# Side-chain changes in a nanobody against an ABM domain-containing protein

Target, an ABM domain-containing protein: MISITAIIKSKQENIEQVRNMVHHLVTETRKEDACIRYDLHTAENVFIIWEEWKDQAGLDIHNNQSYLQDFITKSETLTASPIQVYKTIQSL

Starting nanobody, numbered sequentially like the target: QVQLQESGGGSVQPGGSLTLSCAASGYTVGRYPTGWFRQAPGKENEGVAAIGGPSGITTYADSVKGRFTISRDNAKDTVYLRMNSLKPEDTAIYYCASIQLTYGEGELRKYWGQGTQVTVSS

Predicted complex (target, then binder):
Amino acid sequence: MISITAIIKSKQENIEQVRNMVHHLVTETRKEDACIRYDLHTAENVFIIWEEWKDQAGLDIHNNQSYLQDFITKSETLTASPIQVYKTIQSL
Amino acid sequence: QVQLQESGGGSVQPGGSLTLSCAASGYTVGRYPTGWFRQAPGKENEGVAAIGGPSGITTYADSVKGRFTISRDNAKDTVYLRMNSLKPEDTAIYYCASIQLTYGEGELRKYWGQGTQVTVSS
């Protein structure tokens, strides 16, 4: 199992567009067989996703999905800072 | 090994045009997103335009919409930024980057070019 936290910080003027894009991303990602968890939390212009994946092969399939690549492409002009993506382990 | 090289920068008067080129080696343009970014003195790096992988979808910062056009030539592994109606505010170092979906230390991995200077002065 692979645990990931993604942090997407929108420019203030782009919050609604980024929200819609993130909602679409969550909806499509949850359809993938290898996706165990894809939970979205929001604080104003910050979108935080906790992800869990069955294995690396499933995550590699996700990383090549066109809807994810389209999201990444569009985000490059909409976010206030680079998208942060961490592989994590549970500490406690 | 991924390498990116920008060219086509220079000095122009306001209202002028430039076309930037980003020659890629070590990966196939058209499989992964490629973006143009800029950094003006004393400012943070900002995304200017990007073009998607297989879909070829494009995006532009609001400050450049209608003036800049991103395009690519997949046979040459080259991405272009055509900049029209340039303003002094467009003065910056312009970088191209390939965005790879491999996890690094806190960010999606990007492979950056060296940058090319664009100066727009009256």
């Amino acid at each position: 199992m692979i645990s990931i936290t993604a942090i997407i910080k929108s420019k203030q003027e782009n919050i609604e567009q980024v929200r819609n894009m993130v909602h679409h991303l969550v909806t499509e990602t949850r359809k993938e067989d290898a996706c165990i968890r894809y939970d979205l939390h929001t604080a104003e212009n910050v979108f935080i996703i906790w992800e869990e994946w069955k294995d690396q092969a499933g995550l590699d399939i996700h990383n090549n999905q066109s809807y994810l690549q389209d999201f990444i492409t569009k985000s490059e002009t909409l976010t206030a800072s680079p998208i942060q993506v961490y592989k994590t382990i549970q500490s406690l | 090994q991924v390498q990116l090289q920008e060219s086509g920068g220079g000095s122009v008067q306001p209202g002028g045009s430039l076309t930037l080129s980003c020659a890629a080696s070590g990966y196939t343009v058209g499989r992964y997103p490629t973006g143009w970014f800029r950094q003006a003195p004393g400012k943070e790096n900002e995304g200017v335009a990007a073009i998607g992988g297989p879909s070829g979808i494009t995006t532009y910062a609001d400050s450049v919409k209608g003036r800049f056009t991103i395009s690519r030539d997949n046979a040459k592994d080259t991405v272009y930024l055509r900049m029209n109606s340039l303003k002094p505010e467009d003065t910056a170092i312009y970088y191209c980057a390939s965005i790879q979906l491999t996890y690094g230390e806190g960010e999606l991995r990007k492979y950056w070019g060296q940058g090319t200077q664009v100066t727009v002065s009256s």

All structures and binding effects described here came from computation rather than measurement.

## Tyr103 to Ala and Lys110 to Tyr

In the binder's CDR3, Tyr103 packed against the target's Ile4, Leu59 and Val85 and hydrogen-bonded to Asn63, while Lys110 formed a salt bridge with target Glu76. Changing both was predicted to be advantageous, and this mutant became the reference. Ala103 only grazed target Asp60, but Tyr110 hydrogen-bonded to Glu76 and the Ile83 backbone and packed against Glu76 and Pro82. A ring offering both packing and a hydroxyl may suit this partly polar site, although neither change was isolated.

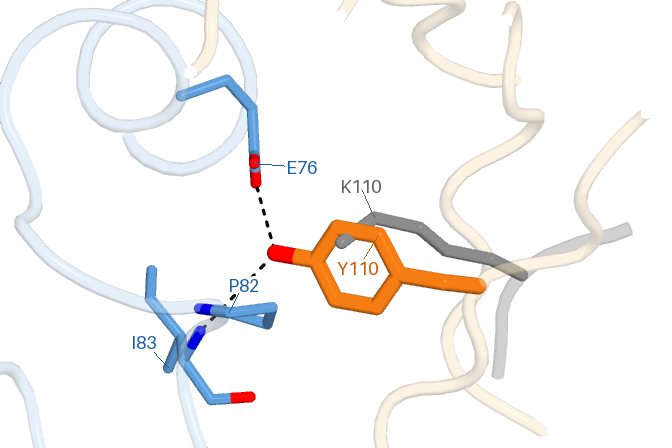
Lys110 to Tyr, with the old side chain gray, the new one orange and target Glu76, Pro82 and Ile83 blue. Only one of the repeated predictions is pictured each time, with dashes for its possible hydrogen bonds; only those that persist from model to model count as bonds in the text.

## Gly52 to Gln and Gly106 to Asn

The binder's Gly52 (CDR2) brushed target Thr73, and Gly106 (CDR3) lay near target Ile4, Leu59 and Val85. The mutant ranked far worse. It could not be placed reliably on the target; Gln52 may have lacked room, but the cause remained uncertain.

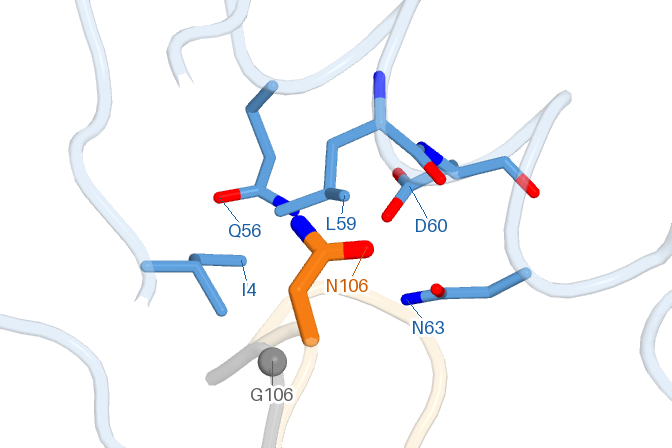
Gly106 to Asn, overlaid on the earlier pose near target Ile4, Leu59 and Asn63.

## Leu101 to Phe and Tyr110 to Trp

Binder Leu101 (CDR3) rested against target Asn63 and Leu68, while Tyr110 engaged target Glu76, Pro82 and Ile83. With both enlarged, predicted affinity fell sharply. No dependable pose emerged, perhaps because the larger rings together crowded the loop.

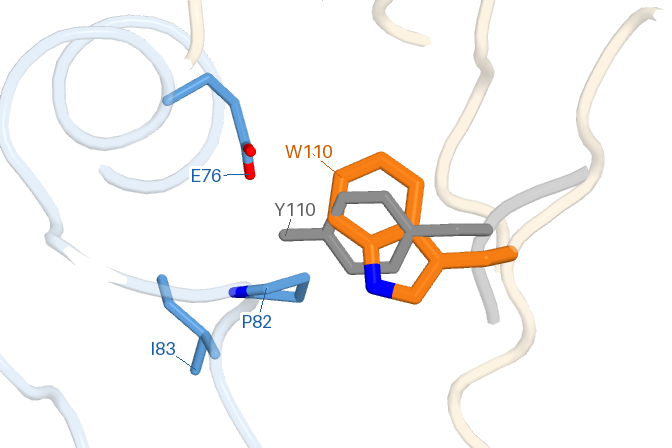
Tyr110 to Trp, overlaid on the earlier pose beside target Glu76, Pro82 and Ile83.

## Pro33 to Gly and Ile57 to Val

The binder's Pro33 (CDR1) skimmed target Gln69, Ile72 and Thr73, and Ile57 (CDR2) packed against Asp70, Thr73 and Lys74 of the same helix. The modelled interaction got weaker. Val57 kept those partners and Gly33 made only light contact, while Tyr110 lost its bond to target Ile83. Added flexibility or reduced nonpolar surface may have contributed.

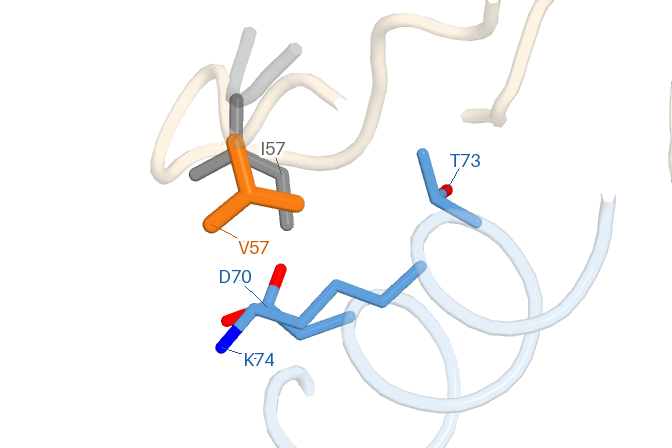
Ile57 to Val beside target Asp70, Thr73 and Lys74.

## Thr102 to Pro and Gly106 to Tyr

Within the binder's CDR3, Thr102 had no persistent partner, and Gly106 only brushed the target's Ile4, Leu59 and Val85. This mutant ranked better and became the reference. Tyr106 packed against target Lys87, binder Glu105 gained a backbone hydrogen bond to Asn63, and binder Leu108 met Ile72, although Tyr110 left Pro82. The new ring plausibly covered the lysine's hydrocarbon stem, while Pro102, still without a partner, may have stiffened the loop.

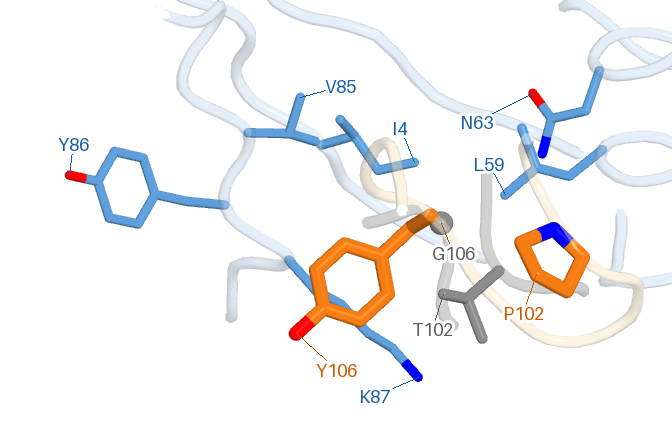
Gly106 to Tyr and Thr102 to Pro, with target Val85, Tyr86 and Lys87.

## Leu101 to Thr and Tyr110 to Trp

Binder Leu101 packed against target Asn63, and Tyr110 both touched and hydrogen-bonded to target Glu76. The pair of changes was predicted to be damaging. Thr101 still met Asn63, and Trp110 reached Pro82 and the Ile83 backbone, showing that tryptophan could fit. However, the hydrogen bond to Glu76 disappeared, as did the backbone bonds from binder Gly104 and Glu105 to target Asp60 and Asn63, which probably outweighed the gains.

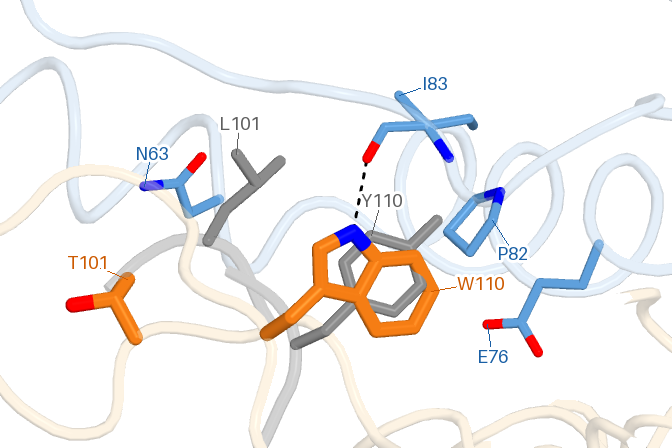
Tyr110 to Trp and Leu101 to Thr near target Asn63, Glu76 and Pro82, with the old binder overlaid on the new pose.

## Tyr32 to Trp and Gly53 to Pro

The binder's Tyr32 (CDR1) and Gly53 (CDR2) lightly touched target Gln69 and Thr73, respectively. Predicted affinity dropped steeply. Both new residues packed against Gln69, while binder Thr59 lost its packing on Thr73. These contacts hardly explained so large a fall, though proline may have strained CDR2.

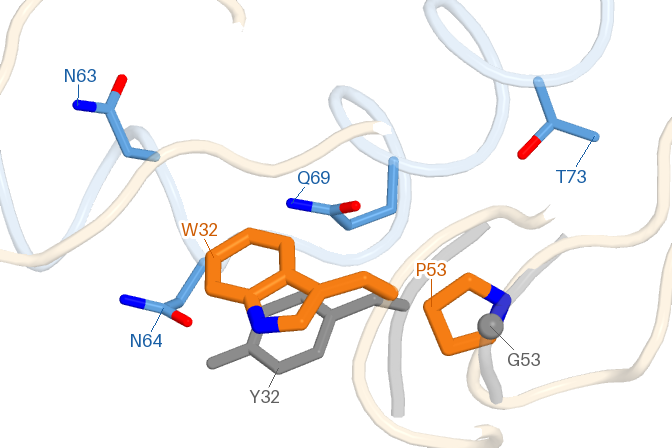
Gly53 to Pro and Tyr32 to Trp near target Gln69 and Thr73.

## Arg31 to Lys and Pro33 to Thr

In the binder's CDR1, Arg31 grazed target Gln69 and Pro33 packed against target Thr73. The changes were predicted to be tolerated, ranking about level with the reference, which was kept. Lys31 remained peripheral, and Thr33 added a hydrogen bond to Thr73. Binder Ala50, Thr59 and Ile99 lost packing on that helix, possibly cancelling any benefit.

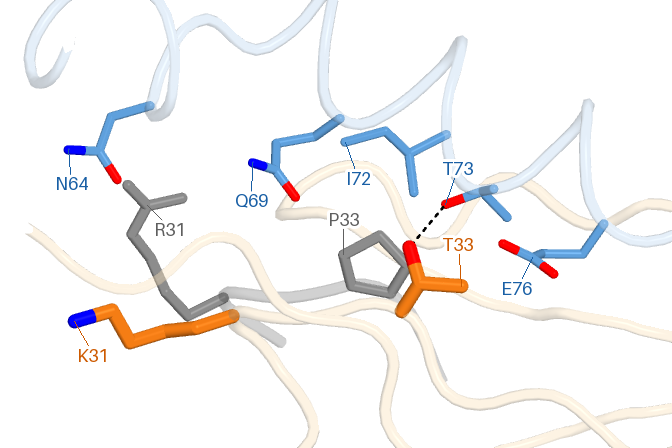
Pro33 to Thr and Arg31 to Lys near target Gln69 and Thr73.

## Pro33 to Leu and Tyr110 to Thr

Binder Pro33 sat against target Thr73, and Tyr110 held target Glu76. The modelled interaction became much weaker. Leu33 reached Ile72 as well as Thr73, but Thr110 had no lasting contact, and binder Phe37, Ala50 and Thr59 lost packing on the helix. Threonine was probably too short for Glu76, and leucine may have displaced its neighbours.

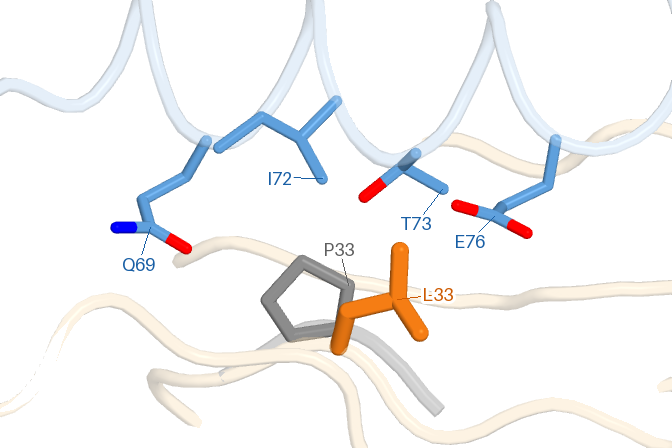
Pro33 to Leu beside target Ile72 and Thr73.

## Ile57 to Glu and Glu107 to Phe

The binder's Ile57 covered target Asp70, Thr73 and Lys74, while Glu107 (CDR3) packed against target Val85. This mutant ranked far below the reference. Phe107 retained the Val85 contact, but Glu57 only skimmed Thr73 and Lys74, forming no salt bridge. A carboxylate near Asp70 was probably a poor substitute for nonpolar packing.

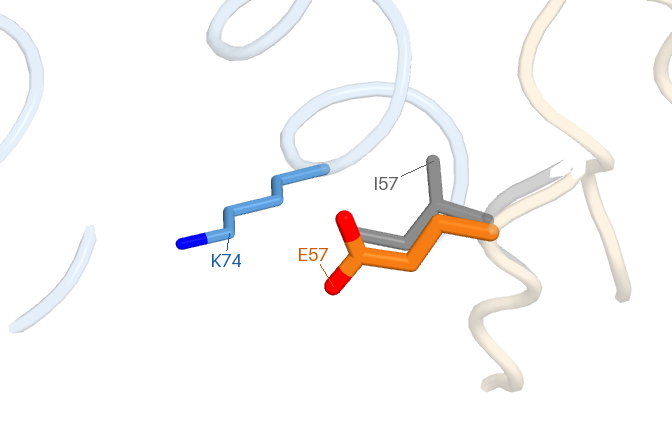
Ile57 to Glu near target Lys74, with the old binder overlaid on the new pose.

## Arg31 to Leu and Ser55 to Ala

Binder Arg31 brushed target Gln69, and Ser55 (CDR2) hydrogen-bonded to target Asp70. The changes were predicted to be severely damaging. Neither replacement kept a stable contact, and the binder adopted another pose. Losing the serine hydroxyl may have released an anchor, though Leu31 could also have contributed.

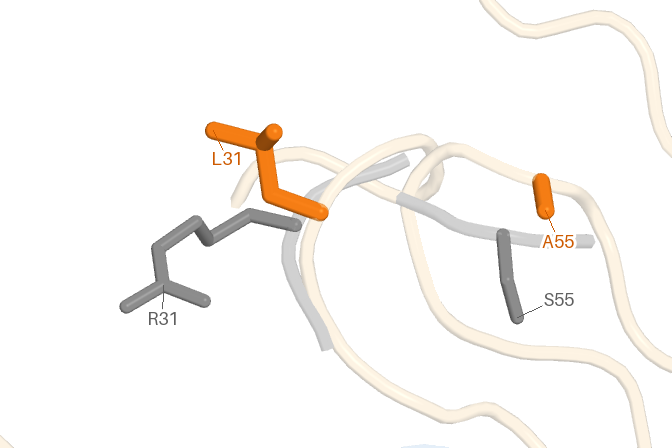
Arg31 to Leu and Ser55 to Ala, with the old binder overlaid on the new pose and no target residue close enough to draw.

## Ala103 to Tyr and Tyr106 to Gly

The binder's Ala103 grazed target Asp60, and Tyr106 lay against target Lys87. Restoring both starting residues made the mutant rank much worse. Its placement was unreliable, suggesting that the original pair no longer suited a loop carrying Pro102 and Tyr110.

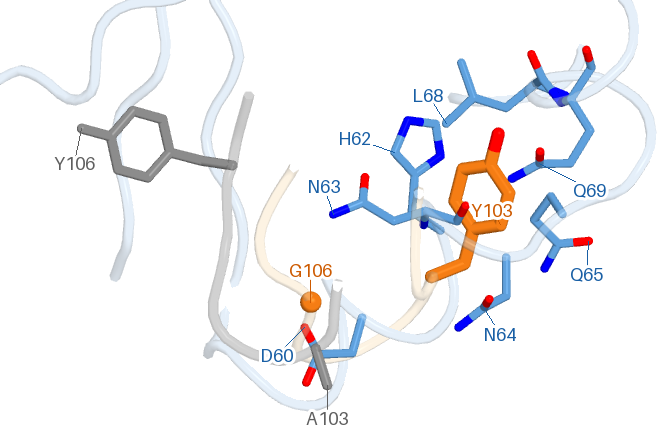
Tyr106 to Gly and Ala103 to Tyr, overlaid on the earlier pose near target Asp60 and Asn63.

## Gly53 to Asp and Tyr106 to Ser

Binder Gly53 lay at the edge of target Thr73, while Tyr106 packed against target Lys87. Predicted affinity fell. Asp53 merely brushed Gln69, and Ser106 touched Ile4 and Lys87, but CDR3 lost contacts with target Asn63, Ile72 and Val85 while gaining others at Gln56 and Tyr86. Serine may have supported the loop less well than a ring, or aspartate disturbed CDR2.

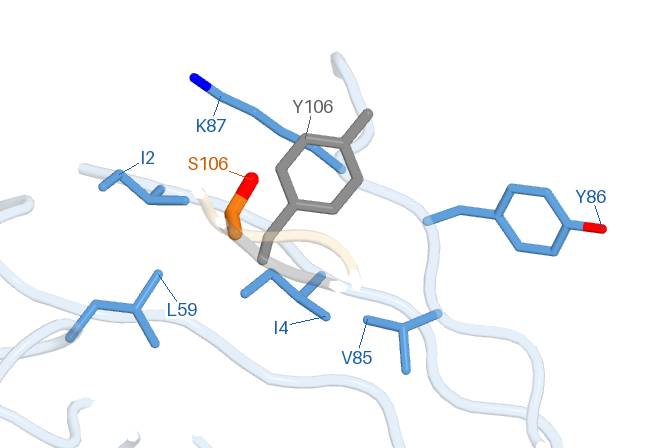
Tyr106 to Ser near target Ile4 and Lys87.

## Arg31 to Asn and Gly104 to Arg

The binder's Arg31 had slight contact with target Gln69, and Gly104 (CDR3) made a backbone hydrogen bond to target Asp60. The mutant ranked worse. Asn31 found no partner, and Arg104 only grazed Gln56 and Asp60. Although Tyr106 gained contacts with target Gln56 and Leu59, the backbone bonds to Asp60 and Asn63 were lost, suggesting that this turn preferred glycine.

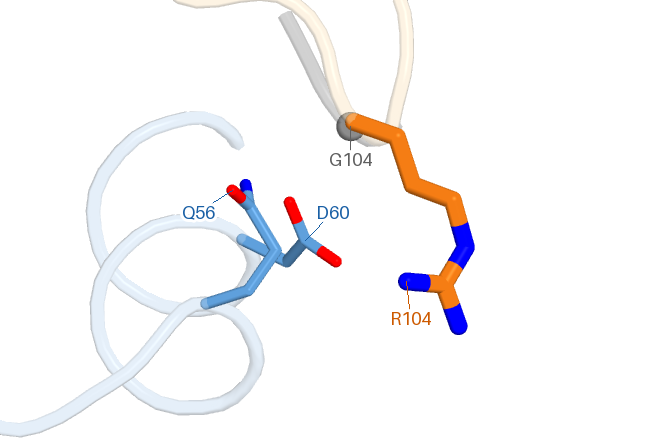
Gly104 to Arg beside target Gln56 and Asp60.

## Leu101 to Ile and Leu108 to Ile

In the binder's CDR3, Leu101 met target Asn63, and Leu108 packed against target Ile72 and Ile83. The modelled interaction got stronger, and this mutant became the reference. Both isoleucines kept the same partners, while binder Glu105 moved its backbone bond from target Asn63 to Gln56. The contacts offered no clear explanation; branching nearer the backbone may have steadied the loop.

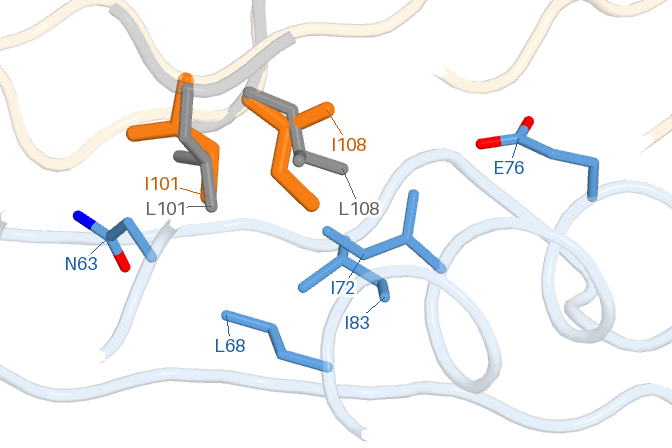
Leu108 to Ile and Leu101 to Ile, with target Asn63, Ile72 and Ile83.

## Ile101 to Pro and Ala103 to Tyr

Binder Ile101 packed against target Asn63, and Ala103 lightly touched target Asp60. Predicted affinity declined greatly. No credible pose was found; consecutive prolines at 101 and 102, followed by a bulky ring, may have distorted CDR3.

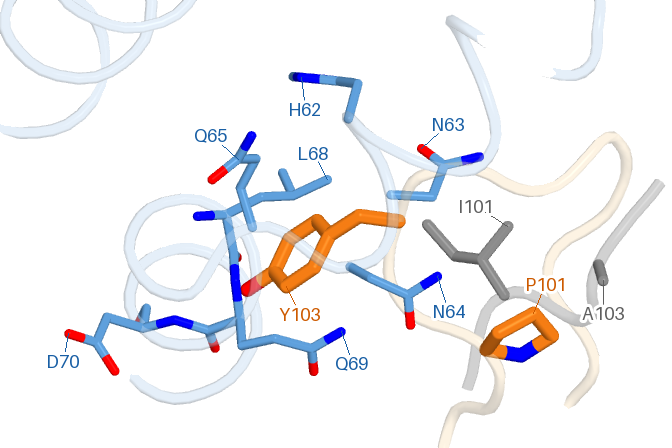
Ala103 to Tyr and Ile101 to Pro, overlaid on the earlier pose near target Asn63 and Leu68.

## Gly52 to Lys and Gly104 to Tyr

The binder's Gly52 skimmed target Thr73, while Gly104 bonded through its backbone to target Asp60. These changes were predicted to be highly damaging. The complex could not be modelled with confidence, and, as with Gln52 and Arg104, large side chains may have been unsuitable replacements for these glycines.

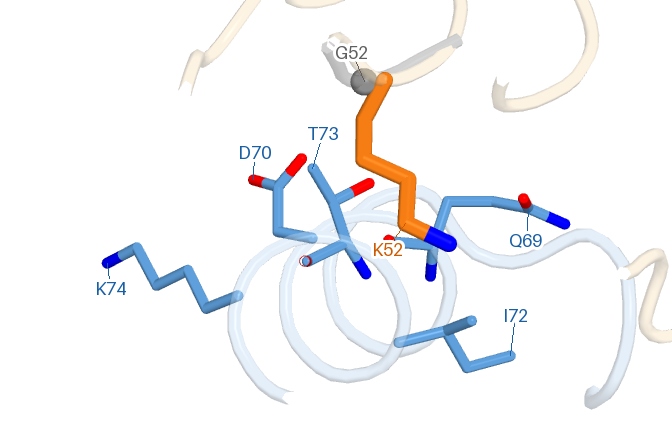
Gly52 to Lys, overlaid on the earlier pose near target Gln69 and Thr73.

## Ile57 to Leu and Tyr110 to Gly

Binder Ile57 spanned target Asp70, Thr73 and Lys74, and Tyr110 engaged target Glu76. The modelled interaction weakened greatly. Leu57 kept Asp70 and Lys74 but missed Thr73, and Gly110 made no sustained contact. Loosening the hold on two parts of the helix probably accounted for the decline.

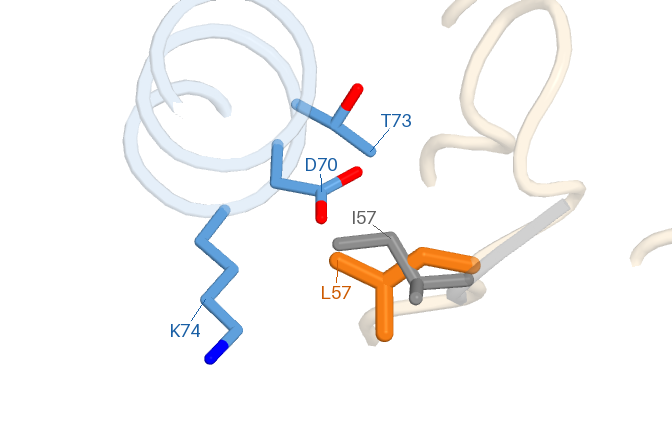
Ile57 to Leu beside target Asp70, Thr73 and Lys74.

## Tyr106 to Gly and Tyr110 to Arg

The binder's Tyr106 packed against target Tyr86 and Lys87, while Tyr110 packed against and hydrogen-bonded to target Glu76. The mutant ranked far worse. It had no trustworthy pose, so any attraction between Arg110 and Glu76 apparently failed to compensate for removing both rings.

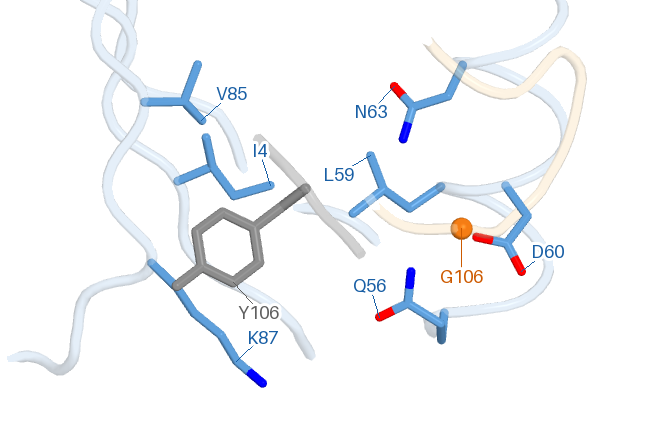
Tyr106 to Gly, overlaid on the earlier pose near target Val85 and Lys87.

## The final design and the target's preferences

The best design carried Ile101, Pro102, Ala103, Tyr106, Ile108 and Tyr110, all in CDR3. It ranked far better than the starting nanobody, with a confidently predicted interface.

Final sequence: QVQLQESGGGSVQPGGSLTLSCAASGYTVGRYPTGWFRQAPGKENEGVAAIGGPSGITTYADSVKGRFTISRDNAKDTVYLRMNSLKPEDTAIYYCASIQIPAGEYEIRYYWGQGTQVTVSS

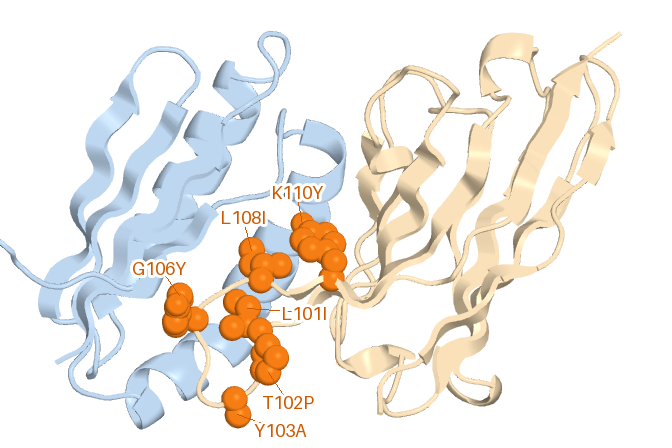
The final complex, with the target pale blue, the binder pale orange and the changed side chains as orange spheres.

Because changes came in pairs, individual preferences remained inferences. Along the target helix from Asp70 to Thr77, the predictions favored a hydroxyl at binder position 55 for Asp70, isoleucine at 57 across Asp70, Thr73 and Lys74, and tyrosine at 110 for both packing and hydrogen bonding with Glu76. The binder's unvaried Phe37, Ala50 and Ile99 also packed against Glu76, and its Thr59 hydrogen-bonded to Thr77.

Elsewhere, they favored isoleucine at binder positions 101 and 108, against target Asn63 and the nonpolar Ile72 and Ile83, and an aromatic ring at 106 over target Tyr86 and Lys87. A compact Pro102, Ala103 and Gly104 turn accompanied backbone bonds to target Asp60 and Gln56.

The predictions argued against large side chains at binder positions 52 and 104, replacing Gly53, an acid at 57, restoring Tyr103 beside Pro102, and short residues at 110. Overall, they favored packing supported by well-placed hydrogen bonds over simply adding bulk or opposite charge.